Varying a minibinder against S-adenosylmethionine decarboxylase

The target was S-adenosylmethionine decarboxylase: MSVTVGSESTILPSSAPTTSSPVQAHEMVGEGKAWGLCTAVDLQDCQPDLIRNAEHIRRYVVELCELIGMKRFGECQVVDFGSGRVAGYSMVQLISTSLISGHFANDTNNAYLDIFSCKGYDPAVVEAFSKDFFKARRSTATVTLRY

The starting binder was: GRRVSSVREPVRLVVPVGDVLDAVRAVRALLRDYDASDDDGRRQVQEFLAEARRARAAARGGEIPVVRQTLRLRRRQ

Co-folded model of the target and the binder:
Amino acid sequence: MSVTVGSESTILPSSAPTTSSPVQAHEMVGEGKAWGLCTAVDLQDCQPDLIRNAEHIRRYVVELCELIGMKRFGECQVVDFGSGRVAGYSMVQLISTSLISGHFANDTNNAYLDIFSCKGYDPAVVEAFSKDFFKARRSTATVTLRY
Amino acid sequence: GRRVSSVREPVRLVVPVGDVLDAVRAVRALLRDYDASDDDGRRQVQEFLAEARRARAAARGGEIPVVRQTLRLRRRQ
Repeated sequence: MSVTVGSESTILPSSAPTTSSPVQAHEMVGEGKAWGLCTAVDLQDCQPDLIRNAEHIRRYVVELCELIGMKRFGECQVVDFGSGRVAGYSMVQLISTSLISGHFANDTNNAYLDIFSCKGYDPAVVEAFSKDFFKARRSTATVTLRY
Repeated sequence: GRRVSSVREPVRLVVPVGDVLDAVRAVRALLRDYDASDDDGRRQVQEFLAEARRARAAARGGEIPVVRQTLRLRRRQ
């Protein structure tokens, strides 16, 4: 397992210690060697009003899908629930090639995003866009190949 | 959503790509006025981002590659 700080993303192997770059994960899917990929993006210290705005979250999904070439399927669900430490919006958007989801934690202003698709995309693009869109101070991304 | 023209028009991108965020911001700026949600639009945006990735990978030293592409997209009304 490996975690990349800053602009690079890391594939988390199961119990194996080996890490690989996000570009390799993207290519593995495009070459048919992996079924798909999931990128888990953590954002730290997002701008509070952006993560408490359901329309901003819906716009994130629309813009992300246009950016990475994914077709949305159905409406984006943005639901404000939970209590205490975990209170905040949760989001789910089905896409033609799987789904995008996330949770925006009010207590910390952190966001936890999952971009899962059987169609390849560049995880570095996803991380950079997500960090910029929510004005996060820091981000990390973990990429998992799905077989 | 917003109305889009039925006619695709040329849009030129000339982007210095110092890091991936530069390419991302260029596409975001483009998508404010142009639709890329159809198959052809998605393909063209992906081709631009792929070229930006290749240009960054090929850049030597502290060079900032300039990526140039013309896309044909429908304008938002």

All structures and binding outcomes here were computed, with no measured affinities behind them.

The first variant was R28Y+R42D+Q46W. In the binder's first helix, R28 had formed salt bridges with target E63 and D132 and leaned against F129 and F133. In its second helix, R42 had touched target G69 near K119, while Q46 hydrogen-bonded to the backbone of target L67 and touched I68. The combination was predicted to be strongly deleterious and was discarded. No reliable bound structure emerged. Losing those polar bonds was a plausible cause, though no single substitution could be blamed.

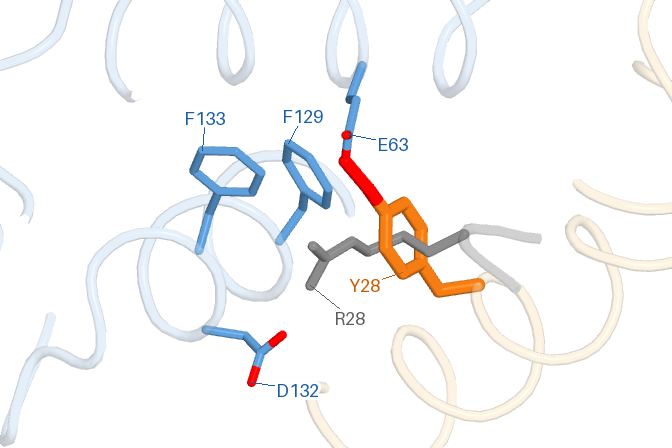
R28Y beside target E63, F129, D132 and F133, with the old side chain gray, the new one orange and target residues blue. Here and below, any dashes link polar atoms that lie close in one sampled model; a bond that most other predictions lack is treated as absent in the text.

L71F changed a residue in the binder's second strand that had no consistent contact with the target. The variant was expected to be a stronger binder and became the incumbent, the best design so far and the basis for further substitutions. F71 made no lasting contact either, although binder R53 now nestled against its salt-bridge partner, target D122. The contacts offered no direct explanation.

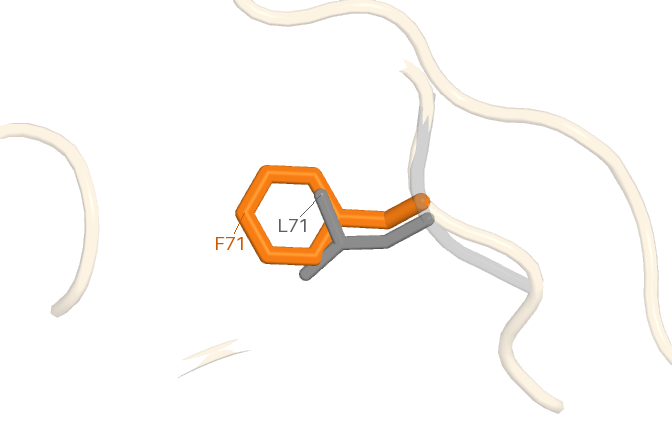
L71F, with no target residue near enough to draw.

In V20T+D40A, the first-helix valine had only grazed target A124, V125 and A128, and the second-helix aspartate had no regular partner. The pair was predicted to be beneficial and joined L71F in the incumbent. T20 sat more firmly against all three target residues, while binder L21 lost target A128 and binder R53 shifted its packing from target D122 to H26. Threonine is about the size of valine and may have fitted this patch better, but its effect could not be separated from that of D40A.

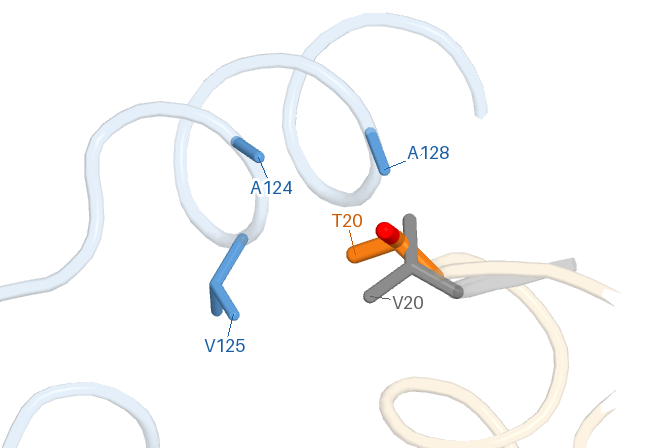
V20T with target A124, V125 and A128.

Q46F replaced the glutamine that bonded to the backbone of target L67 and touched I68. A much weaker binder was expected, so the incumbent stayed. F46 met target H26 instead, and binder T20 and R53 lost target A124 and H26, respectively. A phenyl ring cannot replace an amide's hydrogen bond, which probably explained the cost.

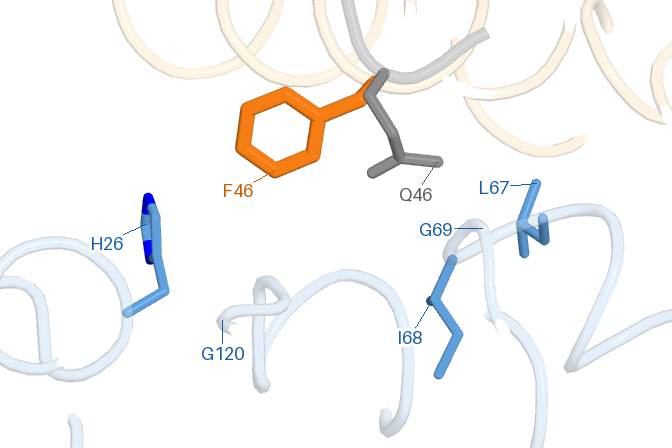
Q46F with target H26, L67, I68, G69 and G120.

R12E+A29R altered residues in the binder's first strand and first helix, neither in sustained contact with the target. It was predicted to be neutral and was not adopted. The new side chains found no partners either, which likely explained why the charge changes mattered little.

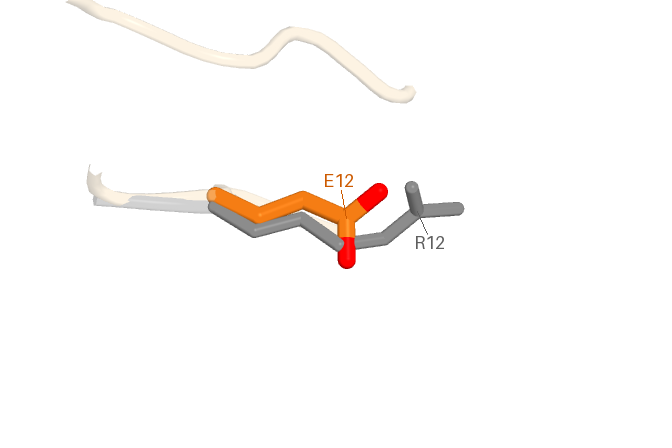
R12E, with no target residue within drawing range.

L21M exchanged a first-helix leucine that rested against target D132. This variant was expected to be a weaker binder and was set aside. M21 reached both A128 and D132 on the target, but the binder shifted, its T20 losing target A124 and its R25 losing a salt bridge to D132. The longer side chain may have gained its contact at its neighbors' expense.

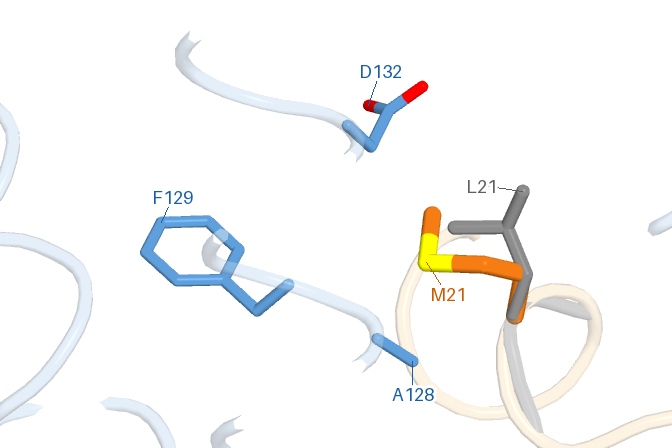
L21M with target A128, F129 and D132, the old binder overlaid on the new pose.

V24N+Q46F changed a first-helix valine lying against target L67, V125 and F129, along with the glutamine at target L67 and I68. The pair was predicted to be highly deleterious and was rejected. The binder could not be placed with confidence. Polar asparagine would seem ill suited to that hydrophobic patch, but Q46F was already costly alone, leaving the effect of V24N uncertain.

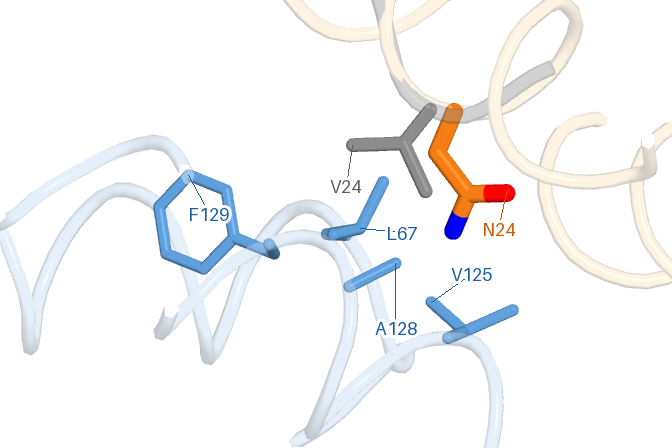
V24N overlaid on the earlier pose, with target L67, V125, A128 and F129.

R53Q removed a second-helix arginine that touched target H26 and paired with D122. The substitution was predicted to be deleterious, and arginine was retained. Q53 touched target V23, and binder L21 regained target A128, but the salt bridge was gone. Those contacts apparently could not make up for a positive charge facing the aspartate.

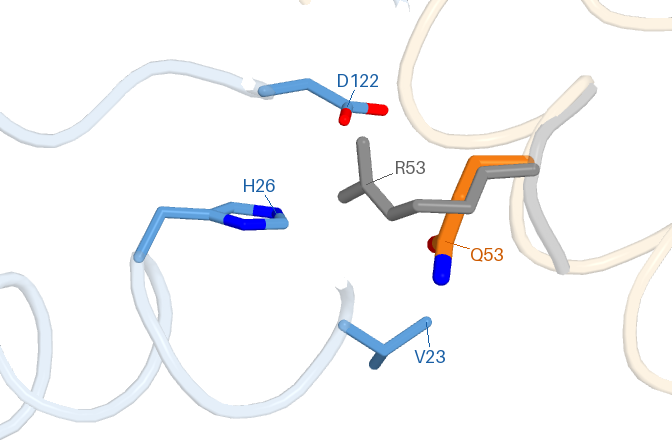
R53Q with target V23, H26 and D122.

Next came L21Y+V24F+R53E. The leucine had touched target D132, the valine target L67, V125 and F129, and the arginine target H26 and D122. Expected to be a far weaker binder, the variant was dropped. It yielded no trustworthy complex. Crowding by the rings and repulsion between binder E53 and target D122 were both possible causes.

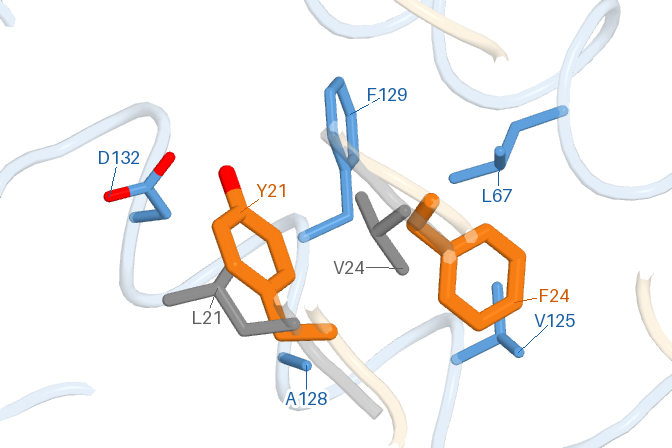
V24F and L21Y overlaid on the earlier pose, with target L67, V125, A128, F129 and D132.

L21N changed only the leucine beside target D132. It was predicted to be severely deleterious and was not kept. The binding arrangement became uncertain. Since asparagine is close to leucine in size but polar, the position seemed to need a nonpolar surface despite its charged neighbor.

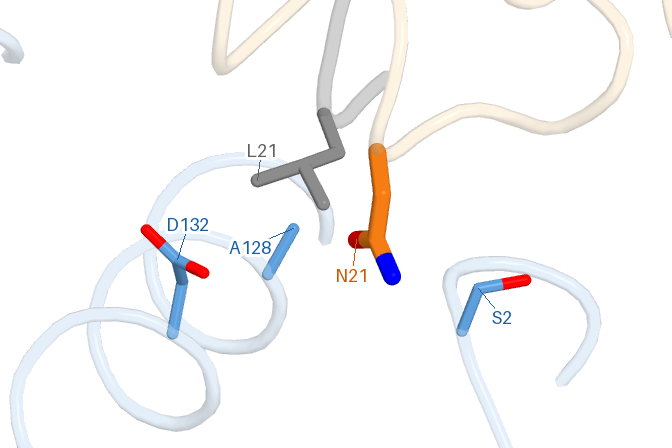
L21N with target S2, A128 and D132.

R25H+R28K replaced two first-helix arginines that both paired with target D132. R25 also lay near target K135, while R28 bridged to target E63 and touched F129 and F133. The incumbent held, as the variant was expected to be a much weaker binder. No dependable placement was found. Histidine is mostly uncharged and lysine lacks arginine's broad, flat hydrogen-bonding group, so either could have disrupted this network.

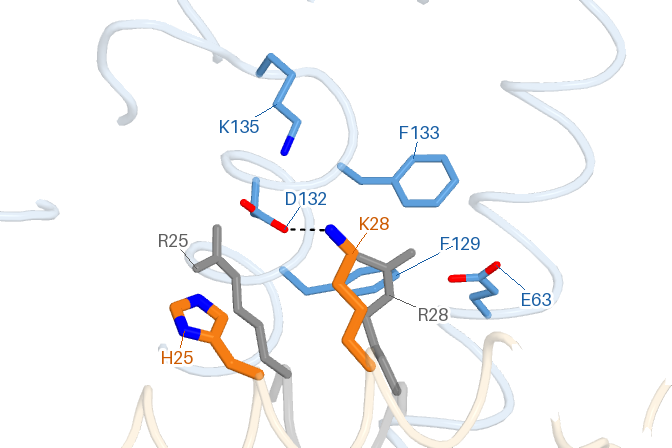
R28K and R25H with target E63, F129, D132, F133 and K135.

R53I put a branched hydrocarbon where arginine had met target H26 and D122. The change was predicted to be strongly deleterious and was discarded. The modelled complex was too uncertain to interpret. Like glutamine, isoleucine cannot form the salt bridge, and its lack of any polar group may have added to the penalty.

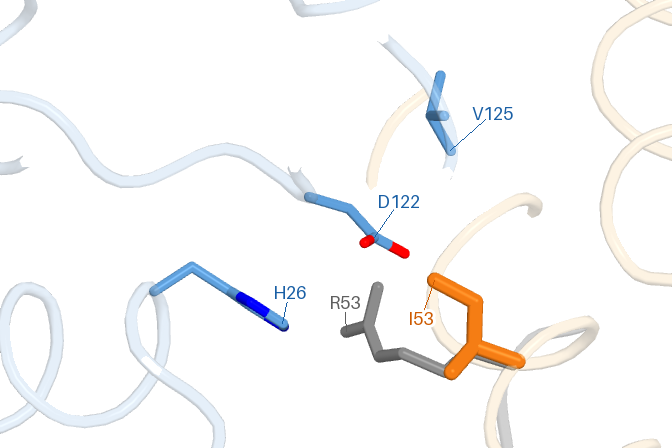
R53I overlaid on the earlier pose, with target H26, D122 and V125.

L21F placed a ring where leucine had touched target D132. This was expected to give a far weaker binder, and leucine stayed. The binder moved, and F21 took over target A124, V125 and A128 from binder T20. New contacts formed from binder A36, R42 and V45 to target E66, M70 and L67, respectively. As with methionine, a hydrophobic residue of a different shape seemed to push the helix out of place.

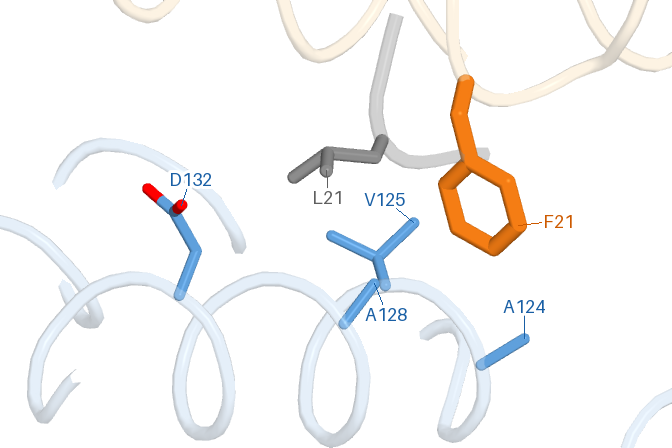
L21F with target A124, V125, A128 and D132.

L21N+L31Y+Q46D altered first-helix leucines touching target D132 and E66, respectively, and the glutamine bonded to target L67. Together they were predicted to be highly deleterious, and none was carried forward. No convincing binding mode appeared. L21N alone could have accounted for this, although aspartate also cannot donate a hydrogen bond as glutamine does.

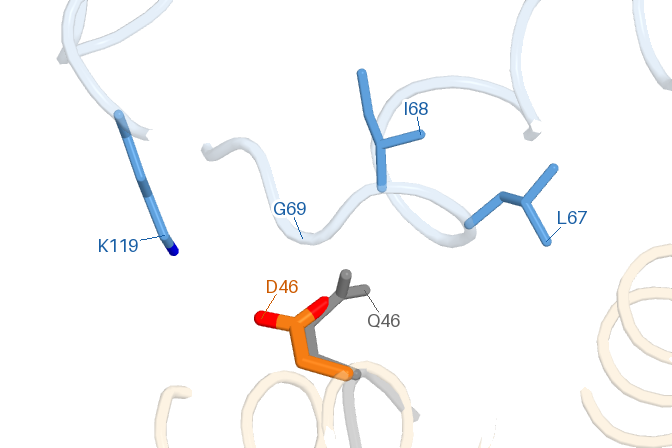
Q46D overlaid on the earlier pose, with target L67, I68, G69 and K119.

R12E+A29R+R42A combined the earlier pair outside the interface with removal of the second-helix arginine touching target G69. The variant was expected to be a stronger binder and became the incumbent. A42 only brushed G69, but binder loop residues A36 and S37 gained backbone hydrogen bonds to target E66. Binder V24 lost target L67, and binder R53 lost target H26. Because the pair alone had been neutral, R42A was the likely source of the gain, at least in this combination. A small side chain may have let the loop settle closer.

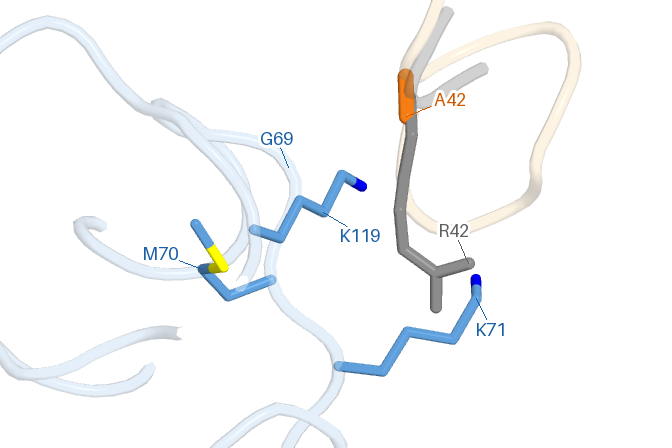
R42A with target G69, M70, K71 and K119.

V45K lengthened a second-helix residue in light contact with target E66 and L67. It was predicted to be deleterious and was rejected. K45 hydrogen-bonded to the backbone of E66, but binder A36 and S37 lost their bonds to that residue, and binder R28 lost target F133. The lysine probably displaced more than it contributed.

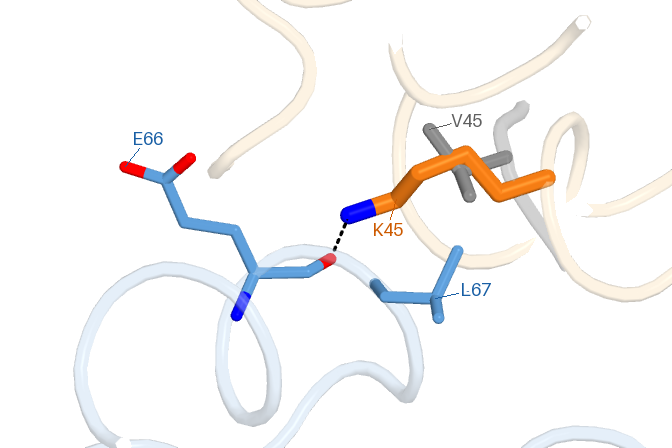
V45K with target E66 and L67.

L31K put a positive charge in place of the first-helix leucine lying against target E66. A weaker binder was expected, leaving the incumbent unchanged. K31 formed a salt bridge with E66 and binder R53 regained target H26, yet the bonds from binder A36 and S37 to E66 again disappeared. The new ion pair was apparently worth less than the leucine contact and loop bonds it replaced.

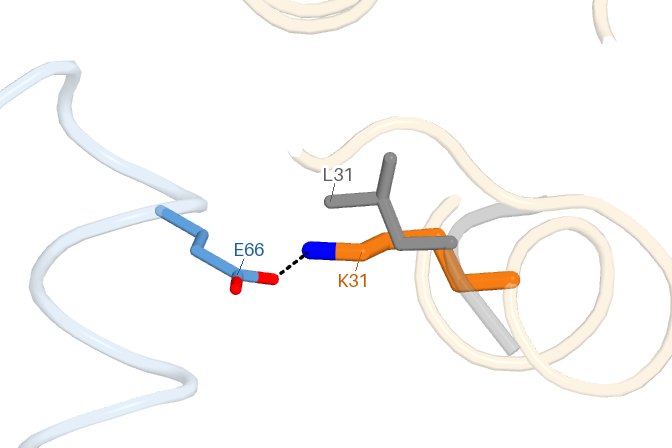
L31K with target E66.

The best design overall carried R12E+V20T+A29R+D40A+R42A+L71F. It was expected to be a much stronger binder than the start, with a confidently modelled interface. Its sequence was: GRRVSSVREPVELVVPVGDTLDAVRAVRRLLRDYDASDDAGARQVQEFLAEARRARAAARGGEIPVVRQTFRLRRRQ

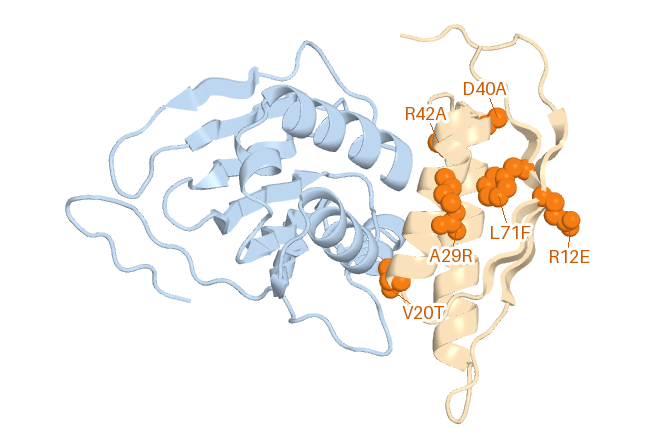
The final complex, with the target pale blue, the binder pale orange and side chains that differ from the start as orange spheres.

Against this target, the predictions favored compact side chains along the binder's first helix: T20 against target A124, V125 and A128, V24 against target V125 and F129, V27 against target L67, and leucines at 21 and 31. Around these they favored arginines facing acids, with R25 and R28 at target D132, R28 also at E63, and R53 at target D122. They also favored Q46 as a hydrogen-bond donor to the target backbone, and a small residue at 42 with the binder's 36–37 loop bonded to target E66. Evidence was most direct at binder positions 21, 31, 46 and 53, since 20, 24, 25 and 28 changed only in combinations and 27 was never varied. The predictions argued against longer, aromatic or polar replacements for L21, a ring at 46, loss of the positive charge at 53, and lysine at 31 or 45, even where these added a contact.